Q: What surface of the target does the binder cover?

A: A mostly helical face of a DUF222 domain-containing protein from Nocardioidaceae, where leucines and alanines lie among many arginines and a few aspartates. The structures and binding effects described here are informed guesses from computation, not measurements.

Q: The target sequence is: MTRSLPSVRRADVLRSVVEVLDRRLDGVLPQDVRGLDQAFADDLDLLGALTLRWHARLGAQLDRALDVPVADRPRAVSLAWATTAEQMRGVRRLLDREAEHPRSAEVRRLLERSTAAEHGLLARAAGVPLASVNGRTLLAEGRALVRPALADRIRALVPA

The starting nanobody sequence is: QVQLVESGGGLVQPGGSLRLSCAASGFTIRYYDIGWYRQAPGKQRELVARFLFPLYAKYADSVKGRFTISGDNAKNTVYLQMNSLKPEDTAVYYCNAEALAGPGGDPDDHYWGQGTQVTVSS

Backbone model:
């Protein structure tokens, strides 16, 4: 059975998923977005697309980091990672929770490949050797630079 | 100019092999959701394989185990290796690239190639 036009576009549905993720900030893959079943075959397909979106946005930020002097690139790369995470808080929170508790072996493998590719991207952009420890260090430093979301800051100010 | 160009189609006997190429110009194909589709005469276009380069590939059940999708960043190209071809694989094959990223989130950032004919003689 083949789909006909007008078709639900994957990019439109993905944008809606990202909007829900950013609104809820709960790290939970939405199930109630219009068009999900038409655009994505299963959760692996959707998580793969969200991961690709993360890599594309990170890549754009890393390209900007190349404008700084070579001696400053490691910090610029870690800051680029943090900036990307701040721009994509909902997606980052989801992917982090999923990496900690993968829903399937296939999702675990997806996220392992994603992390390995990310370490390489960070090390190359920083101009350091591609050994995995170097990318991992840059990522850890990037995570430390992420500023808390406004909702999280407000929640911290309210008595329990 | 943004463009996708398919190539590698042709006439082949049942059981033969072909490799299709989808070469991109004007954008970096690595950050795109890549799909190979096919359309047989009188039928609707159908998904054959999807490639979330370099993370994940998924195939239609009818081609699983026979077709393999891959990418070459240096050539900005995605390939579809088609083995054990059957007469029912006869179709025009299209590649499609859809951007899943972008600051503005423009849903119109997608591209189709012109297609390449694959004919498997019965």
């Amino acid at each position: 059975m083949t789909r006909s036009l007008p078709s639900v576009r994957r990019a439109d549905v993905l944008r809606s998923v990202v909007e829900v993720l950013d609104r809820r900030l709960d790290g939970v893959l939405p199930q109630d977005v219009r068009g999900l079943d038409q655009a994505f075959a299963d959760d692996l397909d959707l998580l793969g697309a969200l991961t690709l979106r993360w890599h594309a946005r990170l890549g754009a930020q890393l390209d900007r980091a190349l404008d700084v002097p070579v001696a400053d690139r490691p910090r610029a790369v870690s800051l680029a990672w943090a900036t990307t995470a701040e721009q994509m808080r909902g997606v980052r929170r989801l992917l982090d929770r999923e990496a900690e508790h993968p829903r399937s072996a296939e999702v675990r493998r997806l996220l392992e490949r994603s992390t390995a590719a990310e370490h390489g991207l960070l090390a190359r952009a920083a101009g350091v050797p591609l050994a995995s420890v170097n990318g991992r260090t840059l990522l850890a430093e990037g995570r430390a630079l992420v500023r808390p979301a406004l909702a999280d800051r407000i929640r911290a100010l309210v008595p329990a | 100019q943004v463009q996708l160009v398919e190539s590698g189609g042709g006439l082949v006997q049942p059981g033969g092999s072909l490799r299709l190429s989808c070469a991109a110009s004007g954008f970096t194909i690595r950050y795109y959701d890549i799909g190979w589709y096919r359309q047989a005469p009188g039928k609707q276009r159908e998904l054959v394989a999807r490639f979330l380069f370099p993370l994940y590939a998924k195939y239609a059940d009818s081609v699983k185990g026979r077709f393999t999708i891959s990418g070459d960043n240096a050539k900005n190209t995605v390939y579809l290796q088609m083995n054990s071809l059957k007469p029912e694989d006869t179709a025009v094959y299209y590649c499609n690239a859809e951007a899943l990223a972008g600051p503005g989130g423009d849903p119109d950032d997608h591209y189709w190639g012109q297609g390449t004919q694959v004919t498997v003689s019965s």

How do they fit together?

A: The prediction gives no reliable arrangement for this pair. Residues are numbered sequentially along each chain, without an antibody numbering scheme, and all mutations are in the binder. Each variant is compared with the parent sequence, meaning the best design so far.

Q: Is binding lost with Y31F and L52Q?

A: Yes, predicted binding declines. CDR1 gives up a hydroxyl and CDR2 gains a polar amide, but neither sequence docks reliably, so contacts cannot explain the result.

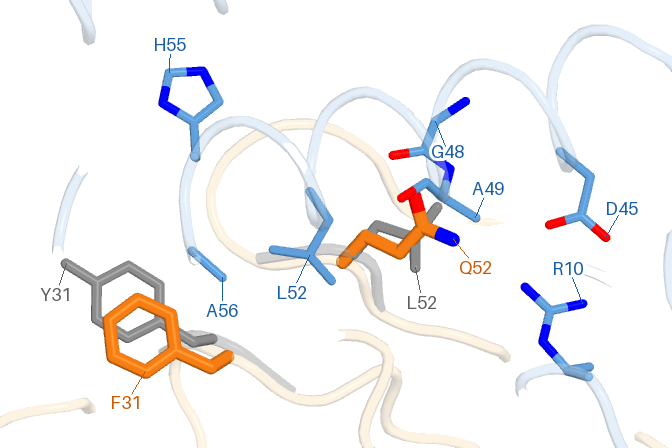
Y31F and L52Q with target residues including Leu52, His55 and Ala56; in the close-ups, old side chains are gray, new ones orange and target residues blue. The close-ups each come from a single predicted structure, whose polar contacts are dashed; the description keeps to bonds found in a majority of the models.

Q: After R50M and P103I, how well does this binder bind?

A: Probably less well than before. CDR2 loses a positive charge and CDR3 a rigid proline. The docking stays uncertain, and neither mutation can be singled out.

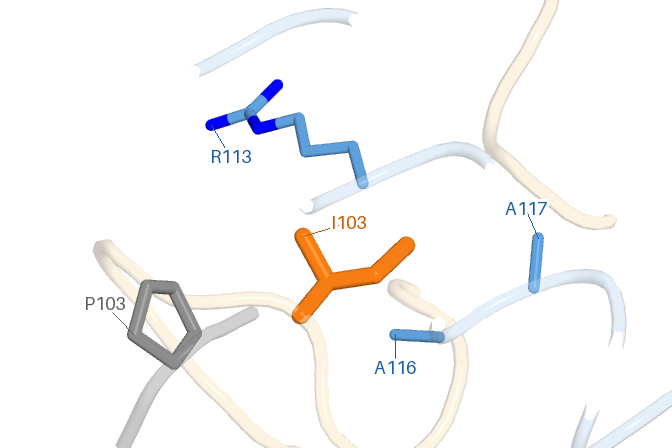
P103I with target Arg113, Ala116 and Ala117, the old binder overlaid on the new pose.

Q: Is it correct to say that the variant with R30G and E98D outperforms the parent sequence?

A: Incorrect; it is predicted to underperform. A CDR1 arginine disappears and a CDR3 acid shortens, again without a dependable interface to interpret.

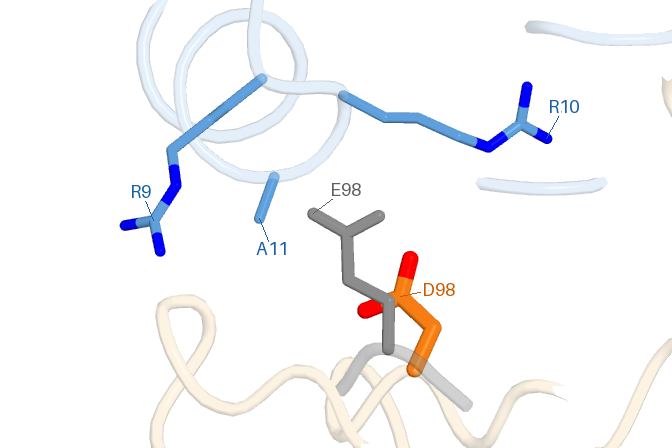
E98D with target Arg9, Arg10 and Ala11.

Q: Compare the variant carrying L100F and G105L with the parent sequence: which binds more tightly?

A: The parent sequence does, in the prediction. Both mutations add hydrophobic bulk to CDR3, yet the binder's placement remains unresolved. The starting sequence stays the parent.

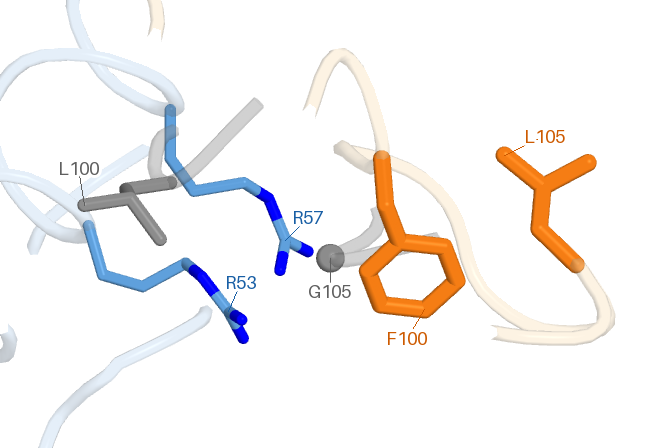
L100F and G105L with target Arg53 and Arg57, the old binder overlaid on the new pose.

Q: Does P107E cost any binding?

A: No, predicted binding improves, and the mutation is kept. The binder now adopts a credible pose, although Glu107 in CDR3 makes no consistent contact with the target. Removing proline may free the loop, or negative charge may suit this arginine-rich face, but direct contacts do not explain the gain.

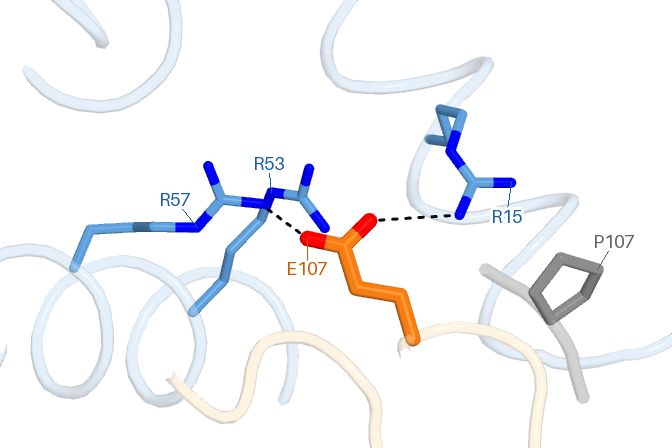
P107E with target Arg15, Arg53 and Arg57, the old binder overlaid on the new pose.

Q: How well does the binder do after Y31R?

A: Probably far less well than before. Tyr31 in CDR1 rests against the target's His55 and Ala56, and with arginine there the pose becomes unreliable again. A flexible, charged chain is presumably a poor substitute for a ring on this patch.

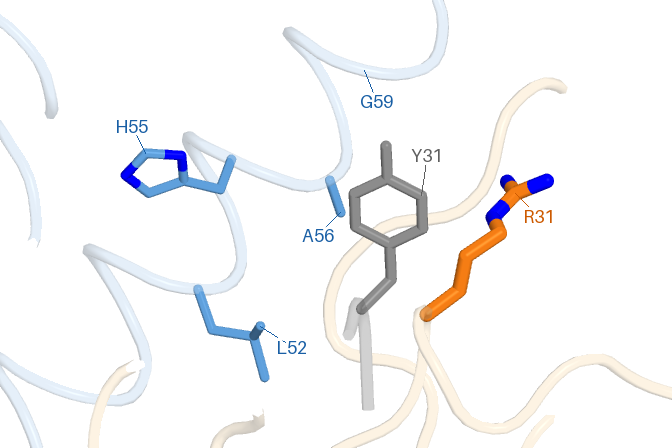
Y31R with target Leu52, His55, Ala56 and Gly59.

Q: Is it correct that the K58R variant outperforms the parent sequence?

A: Correct; it is predicted to do so by a wide margin, and it becomes the parent. Lys58 in CDR2 already forms a salt bridge with the target's Asp42, and Arg58 retains it. The binder's Leu55 also gains contact with the target's His55. Arginine's broad guanidinium group may hold the carboxylate in a better geometry and help seat the loop.

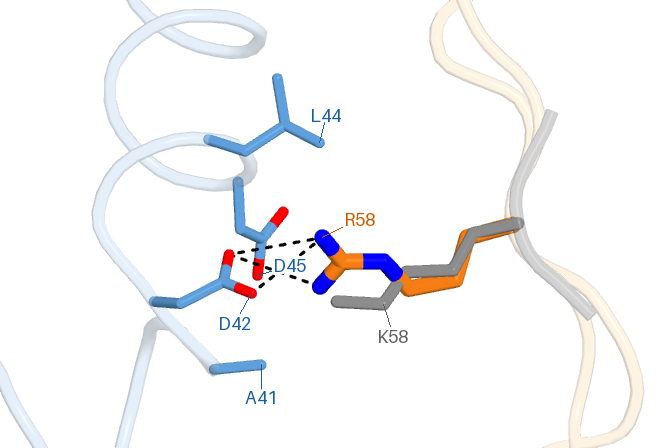
K58R with target Ala41, Asp42, Leu44 and Asp45.

Q: Which binds more tightly, the variant with Y56L and G102R or the parent sequence?

A: The variant, according to the prediction, so both mutations carry forward. In CDR2, Tyr56 lies against the target's Leu44 and Leu110, while the smaller Leu56 keeps only Leu44. In CDR3, Gly102 grazes the target's Arg57, and Arg102 brushes Arg15 as well. The binder's Arg58 now reaches target Leu44, and its Glu98 meets target Ala11. Closer seating of these other residues may be the benefit, but the two mutations cannot be separated.

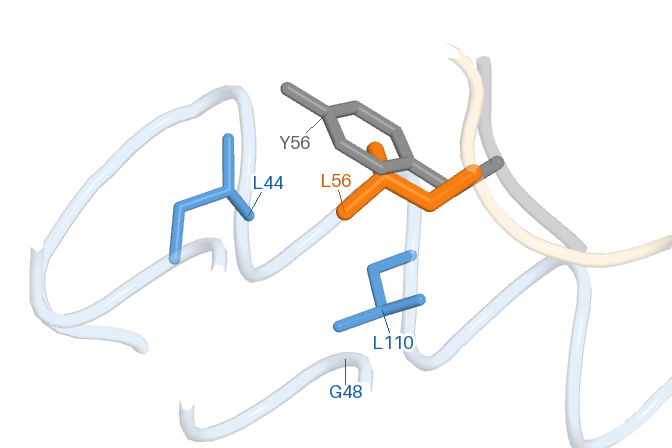
Y56L with target Leu44, Gly48 and Leu110.

Q: Is binding lost with A99G and L100F?

A: No, the prediction shows a gain, and both are kept. Position 99 in CDR3 only skims the target's Ala11 either way. Leu100 sits among the target's Arg10, Ala11, Leu14 and Ala49, with a hydrogen bond involving backbone to Arg53. Phe100 retains all this and also presses against target Leu52 and Arg53. The binder's Ala101 now meets target Ala56, and its Arg102 adds a backbone hydrogen bond with target Arg53.

The ring plausibly fills the pocket more completely, though glycine may help the loop adjust. L100F fares poorly alongside G105L in the starting sequence, so its context appears to matter.

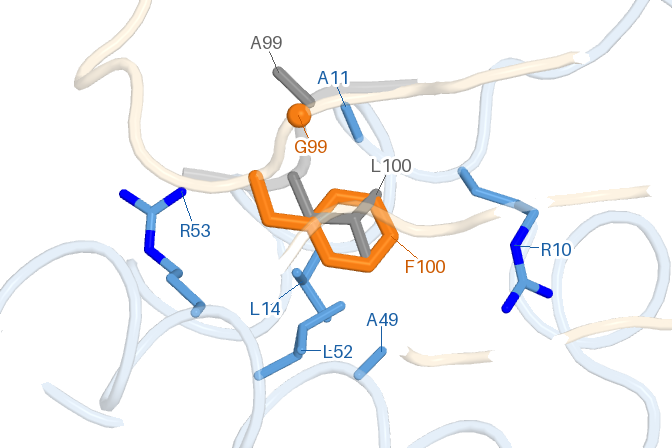
L100F and A99G with target Arg10, Ala11, Leu14, Ala49, Leu52 and Arg53.

Q: After F53W, how well does this binder bind?

A: Probably less well than before. Phenylalanine and tryptophan at this CDR2 position both make only glancing contact with the target's Leu52. The larger ring gains nothing, and the contacts leave the decline unexplained.

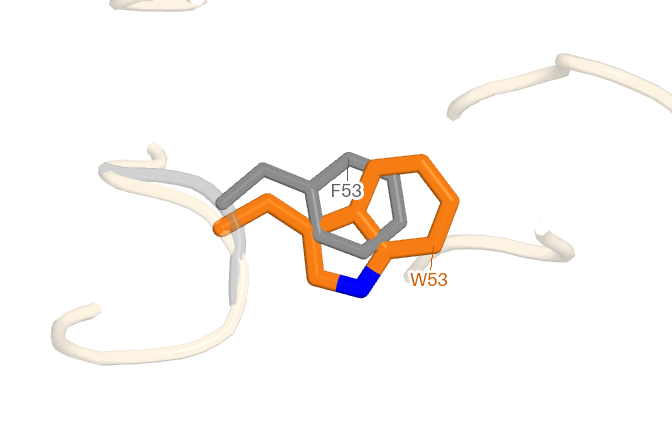
F53W, with no target residue near enough to be drawn.

Q: Would it be correct to say that L52T with F100L outperforms the parent sequence?

A: Incorrect; predicted binding is much weaker. Thr52 in CDR2 still touches the target's Gly48 and Leu52, as the binder's leucine does. Leu100, however, leaves the pocket and lies against target Arg53 and Arg57. The binder's Tyr31 and Leu55 lose target Leu52, and its Arg102 loses the hydrogen bond to Arg53. Leucine occupies that pocket in an earlier parent, so the displacement may also depend on Thr52 or Gly99.

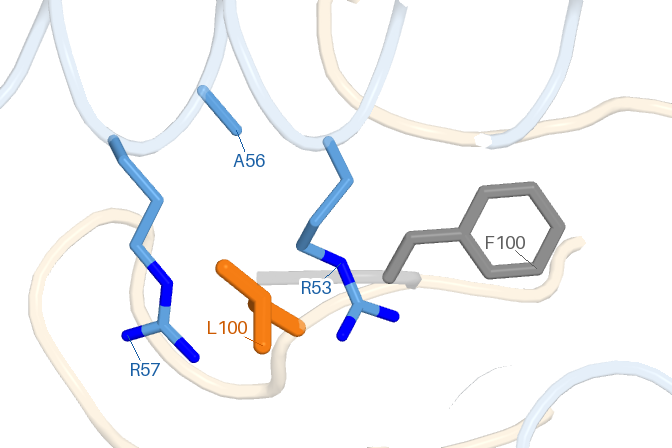
F100L with target Arg53, Ala56 and Arg57, the old binder overlaid on the new pose.

Q: Compare the Y31F variant with the parent sequence: which binds more tightly?

A: Neither; they look equivalent in the prediction, and Tyr31 stays. Phe31 keeps tyrosine's contacts with the target's Leu52, His55 and Ala56, and adds Leu121. Taken with Y31R, this suggests that the ring matters and the hydroxyl is dispensable.

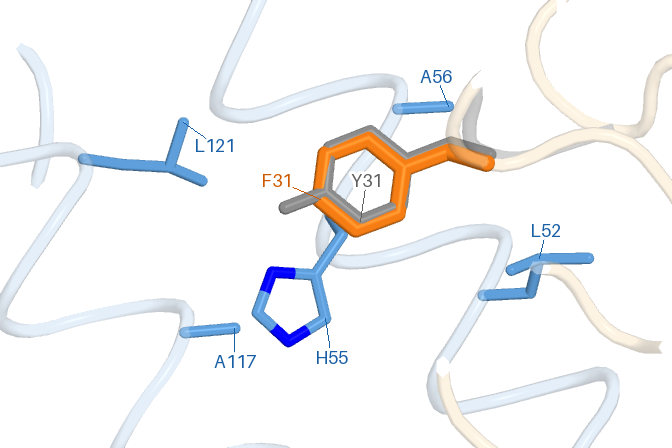
Y31F with target Leu52, His55, Ala56, Ala117 and Leu121.

Q: Does binding suffer with F100I?

A: Yes, it is expected to decline. Ile100 stays in the pocket and keeps its backbone hydrogen bond, but no longer fits against the target's Leu52 and Arg53. The binder's Ala101 loses target Ala56 and its His110 loses packing against target Arg9, while Arg102 and Pro103 turn to target Arg57. This single mutation supports the idea that a flat ring fills the site better than a shorter, branched side chain.

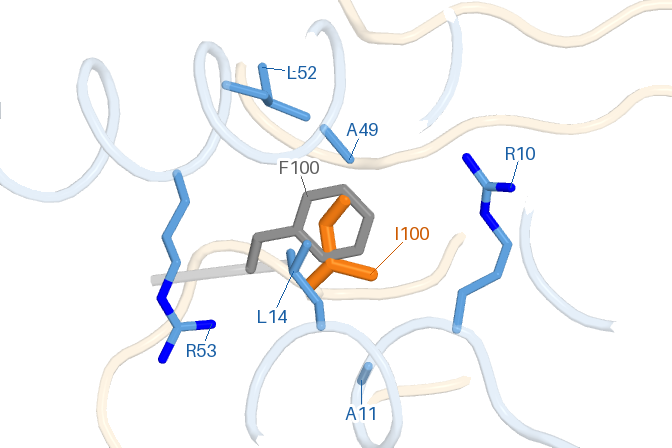
F100I with target Arg10, Ala11, Leu14, Ala49, Leu52 and Arg53.

Q: After P103E and D106E, how well does the binder bind?

A: Probably about as well as before, so neither is kept. Pro103 in CDR3 lightly touches the target's Arg15, Arg53 and Arg57, whereas Glu103 forms salt bridges with Arg53 and Arg57. The binder's Arg102 gains a backbone hydrogen bond with target Arg15, and position 106 has no lasting contact either way. The new ion pairs may only just repay the cost of shedding water and losing proline's rigidity.

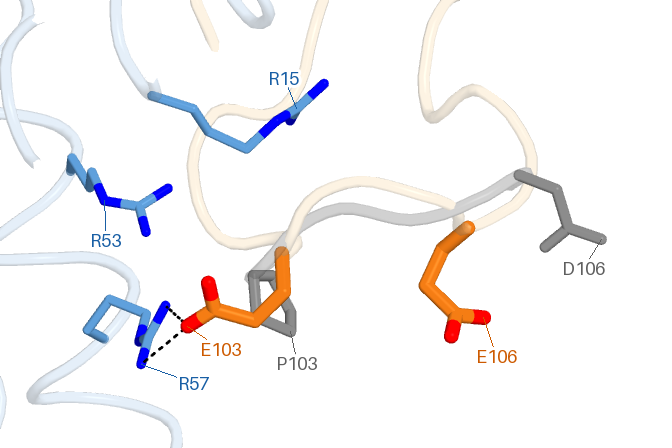
P103E and D106E with target Arg15, Arg53 and Arg57.

Q: Is it correct that the variant with Y32Q and P54Y outperforms the parent sequence?

A: Incorrect; it underperforms in the prediction. Position 32 in CDR1 grazes the target's Leu52 before and after. Pro54 in CDR2 only skims target Arg113, while Tyr54 hydrogen-bonds to His55 and leans on Ala117.

The pose shifts, bringing the binder's Leu55 to target Leu110, Glu98 to target Arg10, and Asp108 into a salt bridge with target Arg15. But Phe100 loses the target's Arg10, Ala11 and Leu14. The new contacts apparently do not make up for unseating that ring.

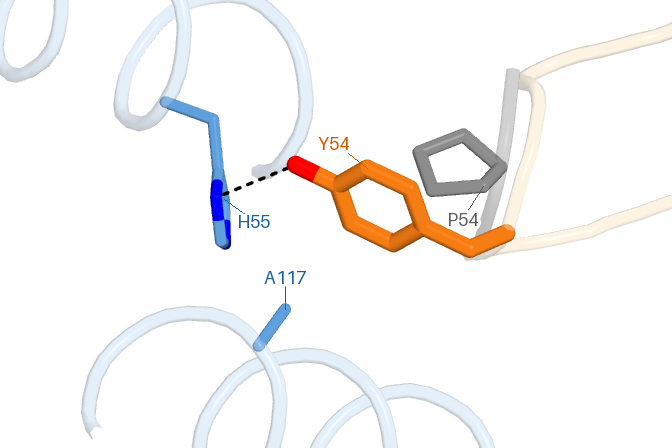
P54Y with target His55 and Ala117.

Q: Between the F100Y variant and the parent sequence, which binds more tightly?

A: Neither; their predicted binding is on par, and Phe100 remains. Tyr100 loses contact with the target's Arg10 but keeps the rest, including Leu52 and Arg53, which isoleucine fails to cover. The pocket seems to accept either ring.

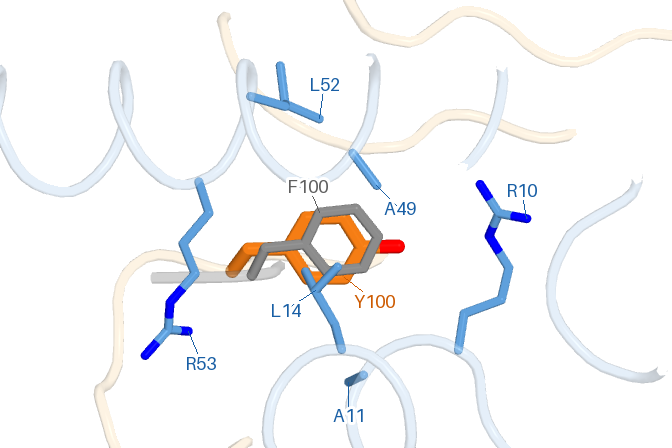
F100Y with target Arg10, Ala11, Leu14, Ala49, Leu52 and Arg53.

Q: Is binding lost with D33A?

A: Yes, predicted binding falls sharply. Asp33 in CDR1 forms a salt bridge with the target's Arg10, while Ala33 merely brushes target Leu52. The binder's Glu98 pairs with Arg10 instead but gives up its hydrogen bond and packing with target Ala11. The binder's Leu55 also loses target Leu52. Asp33 probably both anchors Arg10 and offsets the binder's own Arg50, which lies close to that like charge.

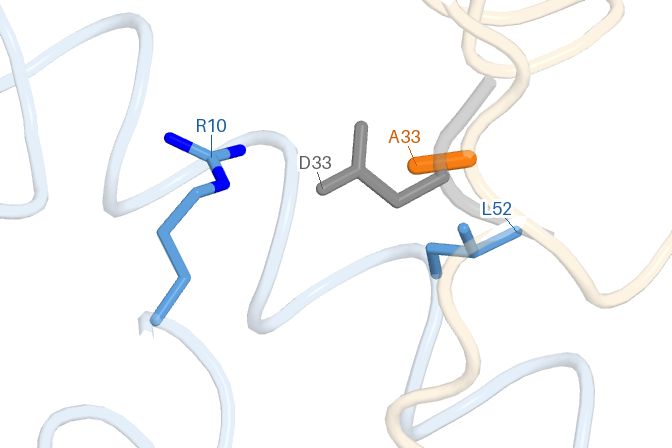
D33A with target Arg10 and Leu52.

Q: Which design is best overall?

A: The one carrying Y56L, K58R, A99G, L100F, G102R and P107E. It has a confidently modelled interface and is predicted to bind far better than the start.

Its sequence is: QVQLVESGGGLVQPGGSLRLSCAASGFTIRYYDIGWYRQAPGKQRELVARFLFPLLARYADSVKGRFTISGDNAKNTVYLQMNSLKPEDTAVYYCNAEGFARPGGDEDDHYWGQGTQVTVSS

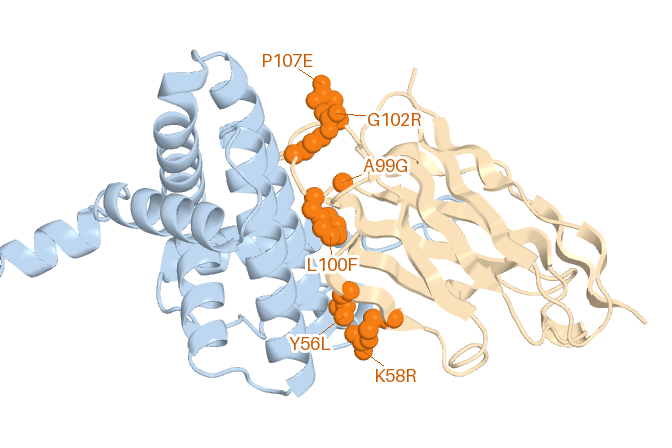
The whole final complex, with the target pale blue, the binder pale orange and side chains that differ from the start as orange spheres.

Q: What does this target want from a binder?

A: The predictions favor a hydrophobic center with well-placed charges around it. Binder position 100 suits phenylalanine or tyrosine, set among the target's Ala11, Leu14, Ala49, Leu52 and Arg53. Position 31 takes either ring against target Leu52, His55 and Ala56. The binder's leucines at 52, 55 and 56 cover neighboring helical surface, though their individual contributions are not isolated.

The best-supported charge pairs are binder Asp33 with target Arg10 and binder Arg58 with target Asp42. The binder's Glu98 engages the backbone of target Ala11, and its Asp108 and His110 hold target Arg9. Glutamate is favored over proline at 107, even without a direct contact.

The predictions argue against arginine at 31, removing the acid at 33, trading the ring at 100 for isoleucine, and tryptophan at 53. Extra contacts alone do not ensure better predicted binding, especially when they come with a shift that draws the ring at 100 out of its pocket.